Learning what one target wants from an antibody, swap by swap

The target is a pyridoxamine 5'-phosphate oxidase N-terminal domain-containing protein from Chloroflexota, possibly one domain of a longer protein. The binder is an antibody Fv, with one heavy and one light variable domain. Every structure here is a computer model, and every change in binding is calculated from such models; nothing has been measured.

Target sequence: MKFQEIGNPTYIALETFRKSGEGVVTPVWVTAENGKLYVWTLANSGKAKRIRNNGRVRIAISDARGNPKSEWVEARARVLSDPAEDQKQRERLAKKYGWQFHLFNLMGRFSRNQADHVVLEITEA

Starting binder, heavy then light: VH: EVQLVESGGGLVQPGGSLRLSCAASGFTSSYYMTHWVRQAPGKGLEWVASIFENGRFLSYADSVKGRFTISADTSKNTAYLQMNSLRAEDTAVYYCARDEFEFGDSGIVAPAFQYWGQGTLVTVSS VL: DIQMTQSPSSLSASVGDRVTITCRASQSVGNYLAWYQQKPGKAPKLLIYSADTLASGVPSRFSGSRSGTDFTLTISSLQPEDFATYYCQQEDDDGLWTFGQGTKVEIK

The predicted pose of the binder on its target:
Amino acid sequence: MKFQEIGNPTYIALETFRKSGEGVVTPVWVTAENGKLYVWTLANSGKAKRIRNNGRVRIAISDARGNPKSEWVEARARVLSDPAEDQKQRERLAKKYGWQFHLFNLMGRFSRNQADHVVLEITEA
Amino acid sequence: EVQLVESGGGLVQPGGSLRLSCAASGFTSSYYMTHWVRQAPGKGLEWVASIFENGRFLSYADSVKGRFTISADTSKNTAYLQMNSLRAEDTAVYYCARDEFEFGDSGIVAPAFQYWGQGTLVTVSS
Amino acid sequence: DIQMTQSPSSLSASVGDRVTITCRASQSVGNYLAWYQQKPGKAPKLLIYSADTLASGVPSRFSGSRSGTDFTLTISSLQPEDFATYYCQQEDDDGLWTFGQGTKVEIK
Repeated sequence: MKFQEIGNPTYIALETFRKSGEGVVTPVWVTAENGKLYVWTLANSGKAKRIRNNGRVRIAISDARGNPKSEWVEARARVLSDPAEDQKQRERLAKKYGWQFHLFNLMGRFSRNQADHVVLEITEA
Repeated sequence: EVQLVESGGGLVQPGGSLRLSCAASGFTSSYYMTHWVRQAPGKGLEWVASIFENGRFLSYADSVKGRFTISADTSKNTAYLQMNSLRAEDTAVYYCARDEFEFGDSGIVAPAFQYWGQGTLVTVSS
Repeated sequence: DIQMTQSPSSLSASVGDRVTITCRASQSVGNYLAWYQQKPGKAPKLLIYSADTLASGVPSRFSGSRSGTDFTLTISSLQPEDFATYYCQQEDDDGLWTFGQGTKVEIK
């Protein structure tokens, strides 16, 4: 299966790797633009930390619980911390996920512990 | 064991009012919405209204907008539906339902209406 | 406004049959569609959410899929407890929910 065949699904299963080589799979929201995929995540998340150490990832189309519905595709990820990229991703998420993204924003405004987010840019290996 | 229990249904004349309650017990999640869904005799399901927390998000079907008010008292684990200016077409079994969210680092898992009460009957008749 | 059209409105089937129910959105809409089962005198029960994700405790003979604006619930081998009415439900981007009109599955 080719990277471009992932398309713009509701969820992907994203596998990131520990230093040991062990894979960690999580379901994530994803957006697609200009042949690349983007994932918004907490800056201190395990997946962000793992990608900073090792940009190799695998992705598959998945259900909401991360069960693969496609073959796995090898890819590369990098962390984008630029505020302009964060704003772009927020706009993409609002368009794609609607009121559920607005709920996520409400929780952020309600929480006194404001955690920064980063954007994971995922490209063909 | 989790449970939702509706109460407050009954017979009321057109133009009248009723207040329904949805009492929740056994739930441990802090992240959920409460919904009211009605079903007229022999008919399908119709969504009525939804609330997040104590009103941080509110949504109403056009058919009830301006007549019904959804509210919640989280200290009592109870949601309410205040129904005013009732019409014959409001006759239905009214269910409350609950949609619990899982917030992750990278999005929300939002199963639809996972939990339902057994319903309370509202009859609007002369 | 989004309308959800289920087909068929009813069907007759035998135990062991493969049953397929379709829900069509009037336009391309929201990311979330759910399927519910309802037996007479009972509250609905969630089967499938997000078009294809099986709810906790639901048997694996139930599955959901999407093709464009068409959503399908499949029961791979109908069991006696599966005779019920089935509803799809769409959530739009503005936090409005719409149910299909229902499909009654009856014993043949």

Residues are numbered sequentially along each chain. Binder residues are marked heavy or light; those without a mark belong to the target. The site combines a helical stretch rich in aromatic and greasy residues (Y97, W99, L103, F104, M107, F110), strand residues P27, V28 and W40 to L42, and loop residues such as T10, Y11, W29 and R65. Lysines K47, K69 and K96 add positive charge. In the starting model, the heavy chain covers much of the greasy helix, while the light chain reaches W99, Q100 and the T10–Y11 loop. Each mutant below is compared with the working design, meaning the best one so far.

Does the light Y32S mutant bind the target more tightly than the working design does? Prediction: No, less tightly. Light Y32, in CDR-L1, packs on T10, Y97 and Q100 and hydrogen-bonds to Y11 and Q100. S32 makes only slight contact with Q100. The likely reason is size: serine is polar but too small to replace the tyrosine ring. The working design keeps Y32.

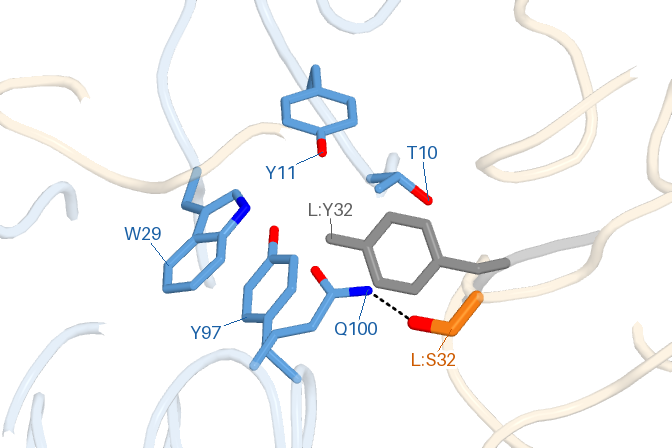
Light Y32S, with the old side chain gray, the new one orange and target residues including T10, Y11, Y97 and Q100 blue. Each close-up shows one of several predicted models, with close polar atoms joined by dashes; the text follows the consensus of the predictions, so the two can differ.

Does heavy G107F favour binding or disfavour it? Prediction: Favours it. Heavy G107, in CDR-H3, has no side chain to offer and only grazes W29. F107 packs on Y11, P27, V28 and W29, so the gain plausibly comes from filling a greasy pocket. The swap is carried forward.

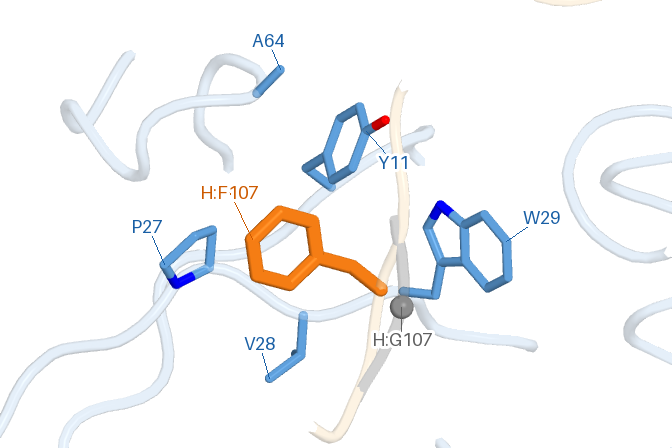
Heavy G107F beside Y11, P27, V28 and W29.

Is it true that heavy F57I + heavy D105G would leave binding to the target unaffected? Prediction: No, binding would drop, and by a large margin. In the working design, heavy F57 in CDR-H2 packs on W99, and heavy D105 in CDR-H3 packs on L42 and S45. The model cannot place the mutant reliably, so its new contacts can't be read. Losing an aromatic ring and an acidic side chain may both matter, but the pair can't be separated. Both swaps are dropped.

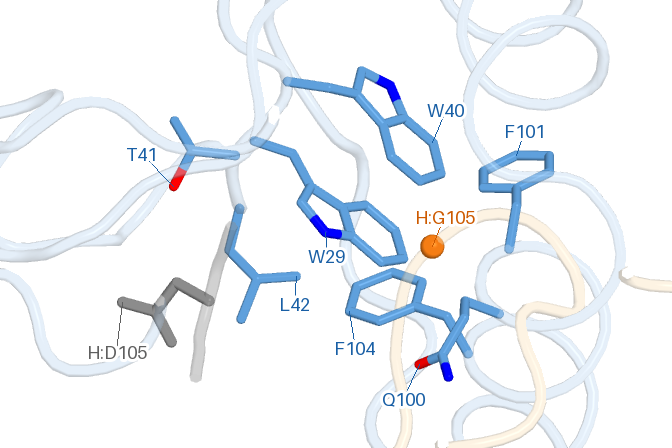
Heavy D105G, laid onto the earlier design's pose, near T41, L42 and F104.

I'd be very thankful if you could tell me whether the heavy S106L + heavy I108L mutant loses or gains affinity relative to the working design. Prediction: It loses affinity, and heavily. Heavy S106, in CDR-H3, packs on V28 and T41, hydrogen-bonds to K47 and pairs backbone to backbone with W29. Its neighbour I108 packs on W29, Q100, L103 and F104. Again the model finds no trustworthy placement. Leucine cannot replace serine's side-chain hydrogen bonding, which may contribute, but this mutant alone doesn't say which swap is at fault. Neither is kept.

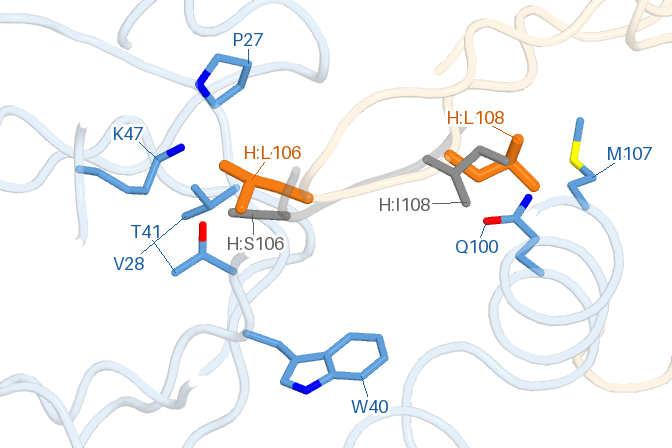
Heavy S106L and heavy I108L, with V28, T41, K47 and Q100 among the target residues.

Explain whether the heavy F107M + heavy I108L mutant gains or loses affinity for the target compared with the working design. Prediction: It gains affinity. M107 packs on the same four residues as F107: Y11, P27, V28 and W29. L108 likewise keeps I108's packing on W29, Q100, L103 and F104, though its backbone hydrogen bond to Y11 goes. With the packing so similar, the contacts don't clearly explain the gain, or show which swap brings it. Both go forward, and heavy I108L now appears in a mutant that improves.

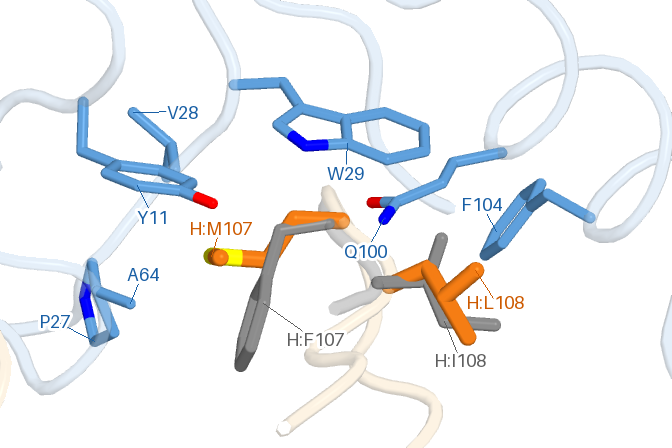
Heavy F107M and heavy I108L among Y11, P27, V28, W29, Q100 and F104.

Describe the change in predicted affinity resulting from light G30L + light N31D + light G95M. Prediction: Predicted affinity rises. In CDR-L1, G30 has no steady contact, while L30 packs on T10, K96 and Y97. Beside it, N31 only brushes K96 and Y97, while D31 packs on T10, takes a backbone hydrogen bond there and forms a salt bridge with K69. In CDR-L3, G95 scarcely meets W99, while M95 packs on it. Added greasy surface and a matched charge plausibly help, but the credit is shared. All three swaps stay.

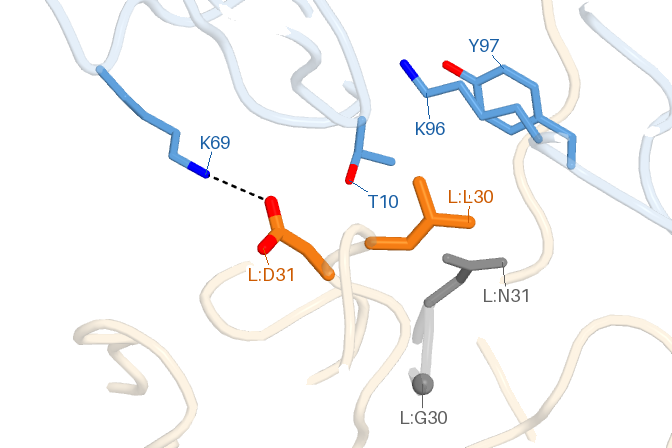
Light G30L and light N31D near T10, K69, K96 and Y97, with the old binder laid onto the new pose.

Does the heavy Y31F + light Y32N + light M95E mutant bind the target more tightly than the working design does? Prediction: No, far less tightly. Heavy F31, in CDR-H1, still packs on M107 as Y31 did, and light E95 still packs on W99 as M95 did. The clearest loss is at light 32: Y32 packs on T10, Y11, Y97 and Q100 and hydrogen-bonds to Y11 and W29, while N32 merely skims Q100. That fits the earlier result with serine, although three swaps are mixed here. None is kept.

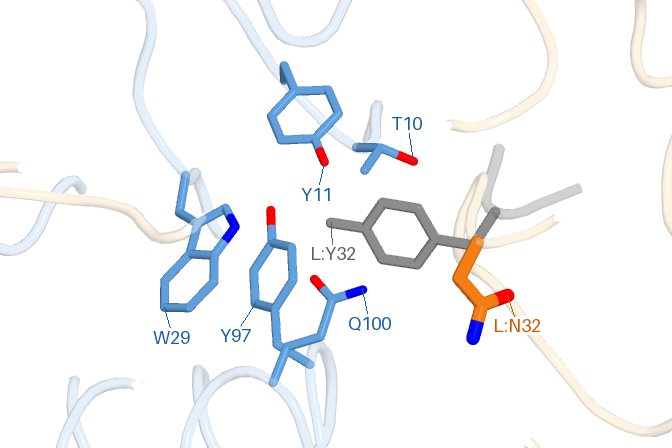
Light Y32N near T10, Y11, W29, Y97 and Q100.

Does heavy S106P favour binding or disfavour it? Prediction: Disfavours it, strongly. S106 packs on V28 and T41, hydrogen-bonds to T41 and K47 and pairs backbone to backbone with W29. P106 holds no steady contact with the target. Proline has no backbone NH and no side-chain hydroxyl, which probably costs it this polar network. As the only swap, it shows that position 106 matters by itself. S106 stays.

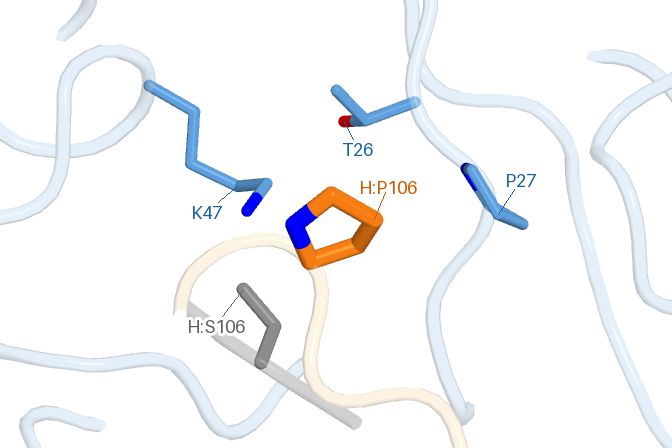
Heavy S106P near P27 and K47, with the old binder laid onto the new pose.

Is it true that heavy F52Y would leave binding to the target unaffected? Prediction: Yes, essentially unaffected. In CDR-H2, Y52 packs on L103 and M107 just as F52 does. The aromatic ring is retained, and the extra hydroxyl appears to add little. The working design keeps F52.

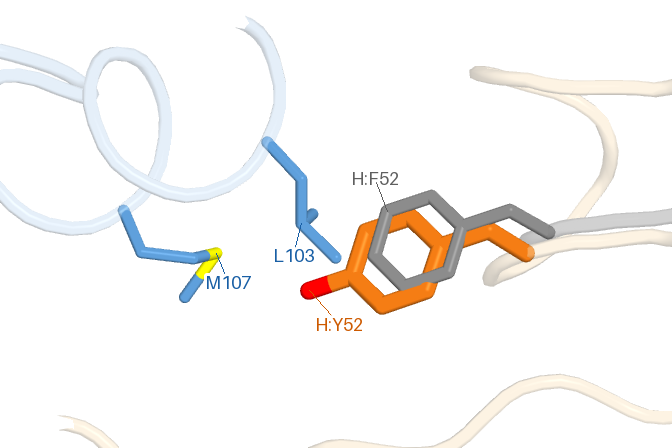
Heavy F52Y against L103 and M107.

I'd be very thankful if you could tell me whether the heavy F52Y + light Y49H + light D93S mutant loses or gains affinity relative to the working design. Prediction: Neither gain nor loss, to any clear extent. Heavy Y52 repeats the packing on L103 and M107. Light Y49, a framework residue, hydrogen-bonds to R65, and H49 loses that contact. In CDR-L3, S93 keeps D93's backbone-to-backbone pairing with W99. The R65 bond therefore seems dispensable, unless another swap offsets its loss. None is carried forward.

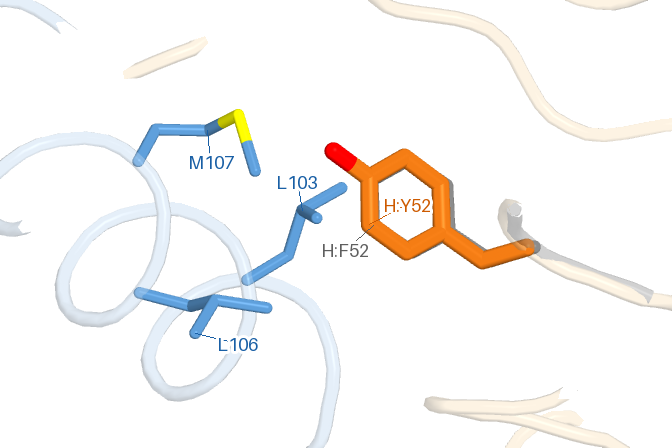
Heavy F52Y near L103, L106 and M107.

Explain whether the heavy L108V mutant gains or loses affinity for the target compared with the working design. Prediction: It loses affinity. L108 packs on W29, Q100, L103 and F104, and its backbone hydrogen-bonds to Y11. V108 keeps only W29 and Q100. Valine's shorter side chain probably leaves the greasy helix less well covered. L108 remains.

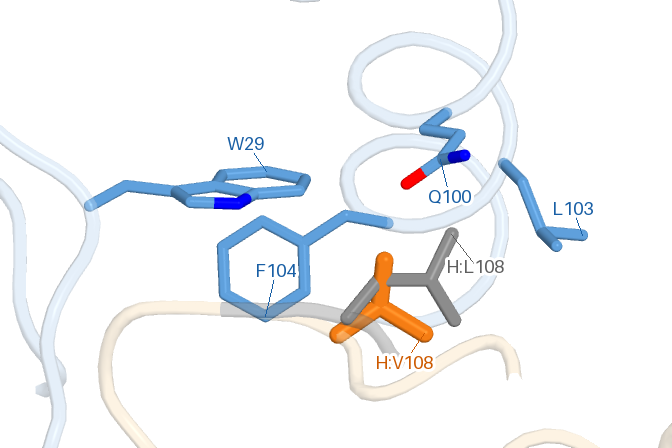
Heavy L108V beside W29, Q100, L103 and F104.

Describe the change in predicted affinity resulting from heavy F57H + heavy S106T + light D31S. Prediction: Predicted affinity falls, and steeply. Heavy F57 packs on H102, L103 and L106, while H57 just touches L106. T106 still packs on V28 and T41 and adds V39 and K47, but loses S106's hydrogen bonds to T41, K47 and W29. Light S31 holds on to T10 yet gives up D31's salt bridge with K69. Each loss could contribute, and the blame can't be divided. All three swaps are dropped.

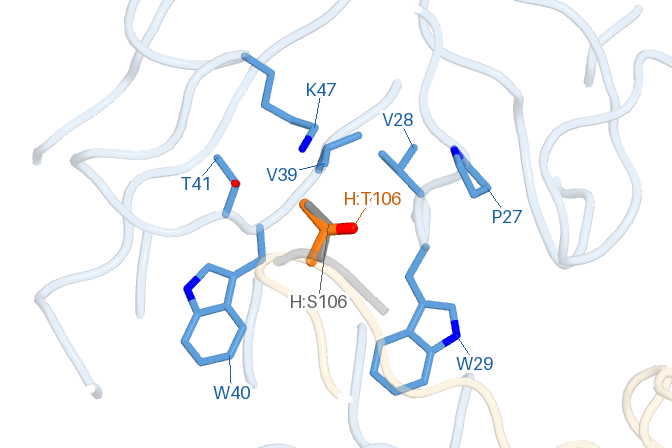
Heavy S106T among V28, W29, V39, T41 and K47.

Does the heavy G104L + light T53F + light D93T mutant bind the target more tightly than the working design does? Prediction: Yes, more tightly. Heavy L104, in CDR-H3, touches P27 and F104 only lightly. Light F53, in CDR-L2, packs on D63 and R65, where T53 barely met D63. Light T93 keeps the backbone pairing with W99 and adds packing on G98. The larger F53 is a plausible contributor, though the three aren't tested apart. All are carried forward, even though light Y49 loses its hydrogen bond to R65.

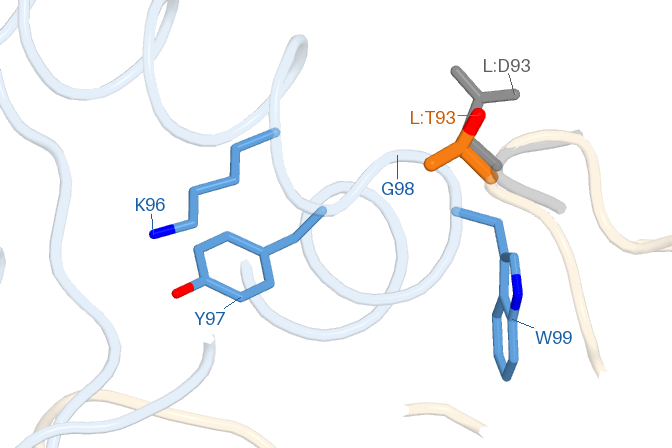
Light D93T near K96, Y97, G98 and W99.

Does heavy L108I + light F53S + light M95G favour binding or disfavour it? Prediction: Disfavours it. Heavy I108 keeps W29, Q100 and F104 but loses L103. Light S53 retains only a faint touch on D63, and light G95 hardly meets W99, where F53 and M95 both pack. Less side-chain surface is the common thread, though no single swap can be blamed. The working design is unchanged.

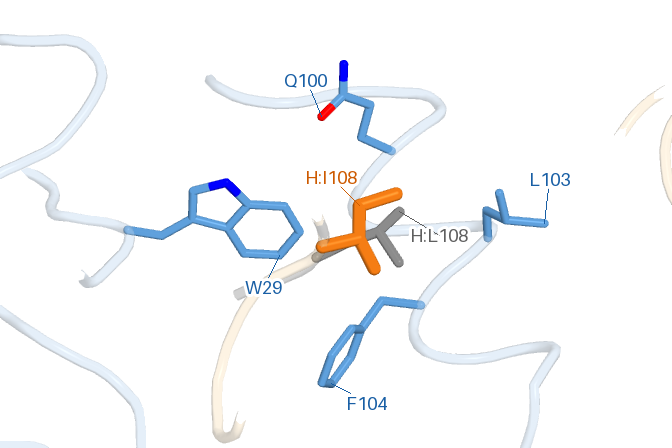
Heavy L108I beside W29, Q100, L103 and F104.

Is it true that heavy M33H + light Y32Q would leave binding to the target unaffected? Prediction: No, binding would drop a great deal. Heavy H33, in CDR-H1, still packs on W99 as M33 does. Light Q32 keeps only a slight contact with Q100, losing Y32's packing on T10, Y11 and Y97 and its hydrogen bonds to Y11, W29 and Q100. Glutamine is polar but lacks the aromatic ring, which may explain much of the drop, though M33H could share in it. Neither swap is kept.

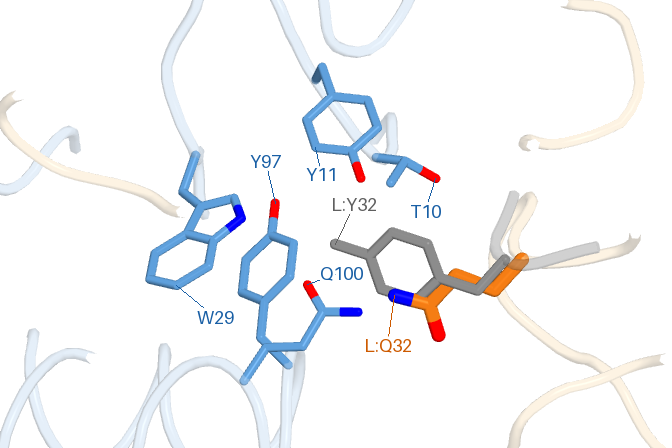
Light Y32Q near T10, Y11, W29, Y97 and Q100.

The best design overall is therefore the one that gained heavy G104L + light T53F + light D93T, on top of heavy G107M and I108L and light G30L, N31D and G95M. It is predicted to bind far better than the start.

Best design, heavy then light: VH: EVQLVESGGGLVQPGGSLRLSCAASGFTSSYYMTHWVRQAPGKGLEWVASIFENGRFLSYADSVKGRFTISADTSKNTAYLQMNSLRAEDTAVYYCARDEFEFLDSMLVAPAFQYWGQGTLVTVSS VL: DIQMTQSPSSLSASVGDRVTITCRASQSVLDYLAWYQQKPGKAPKLLIYSADFLASGVPSRFSGSRSGTDFTLTISSLQPEDFATYYCQQEDTDMLWTFGQGTKVEIK

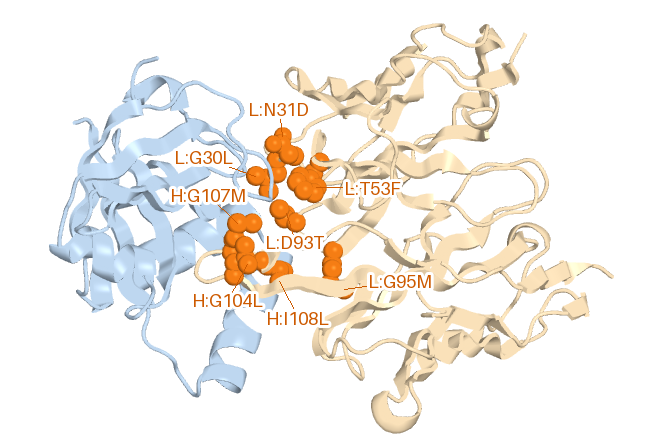
The whole final complex, target pale blue and binder pale orange, with side chains that differ from the start as orange spheres.

What does this target want from a binder? The predictions favor tyrosine at light 32, against T10, Y11, Y97 and Q100. Serine alone weakens binding there, and asparagine and glutamine appear only in mutants that fall far. They also favor serine at heavy 106, where proline alone is very costly, and leucine and threonine each appear in mutants that do badly.

Greasy side chains suit the middle of the site. At heavy 107, phenylalanine alone improves on glycine, and methionine holds the same contacts in a better design. At heavy 108, leucine beats valine, while isoleucine's standing is less certain because it was always exchanged alongside other swaps. An aromatic ring at heavy 52 packs on L103 and M107, with phenylalanine and tyrosine about equal. Keeping phenylalanine at heavy 57 looks prudent, since isoleucine and histidine appear only in mutants with large losses.

On the light chain, leucine at 30, aspartate at 31 facing K69, phenylalanine at 53 near R65 and methionine at 95 against W99 all arrive in improving groups, so their separate worth is unproven. The clearest things to avoid are a small residue at light 32, proline at heavy 106 and a shortened side chain at heavy 108.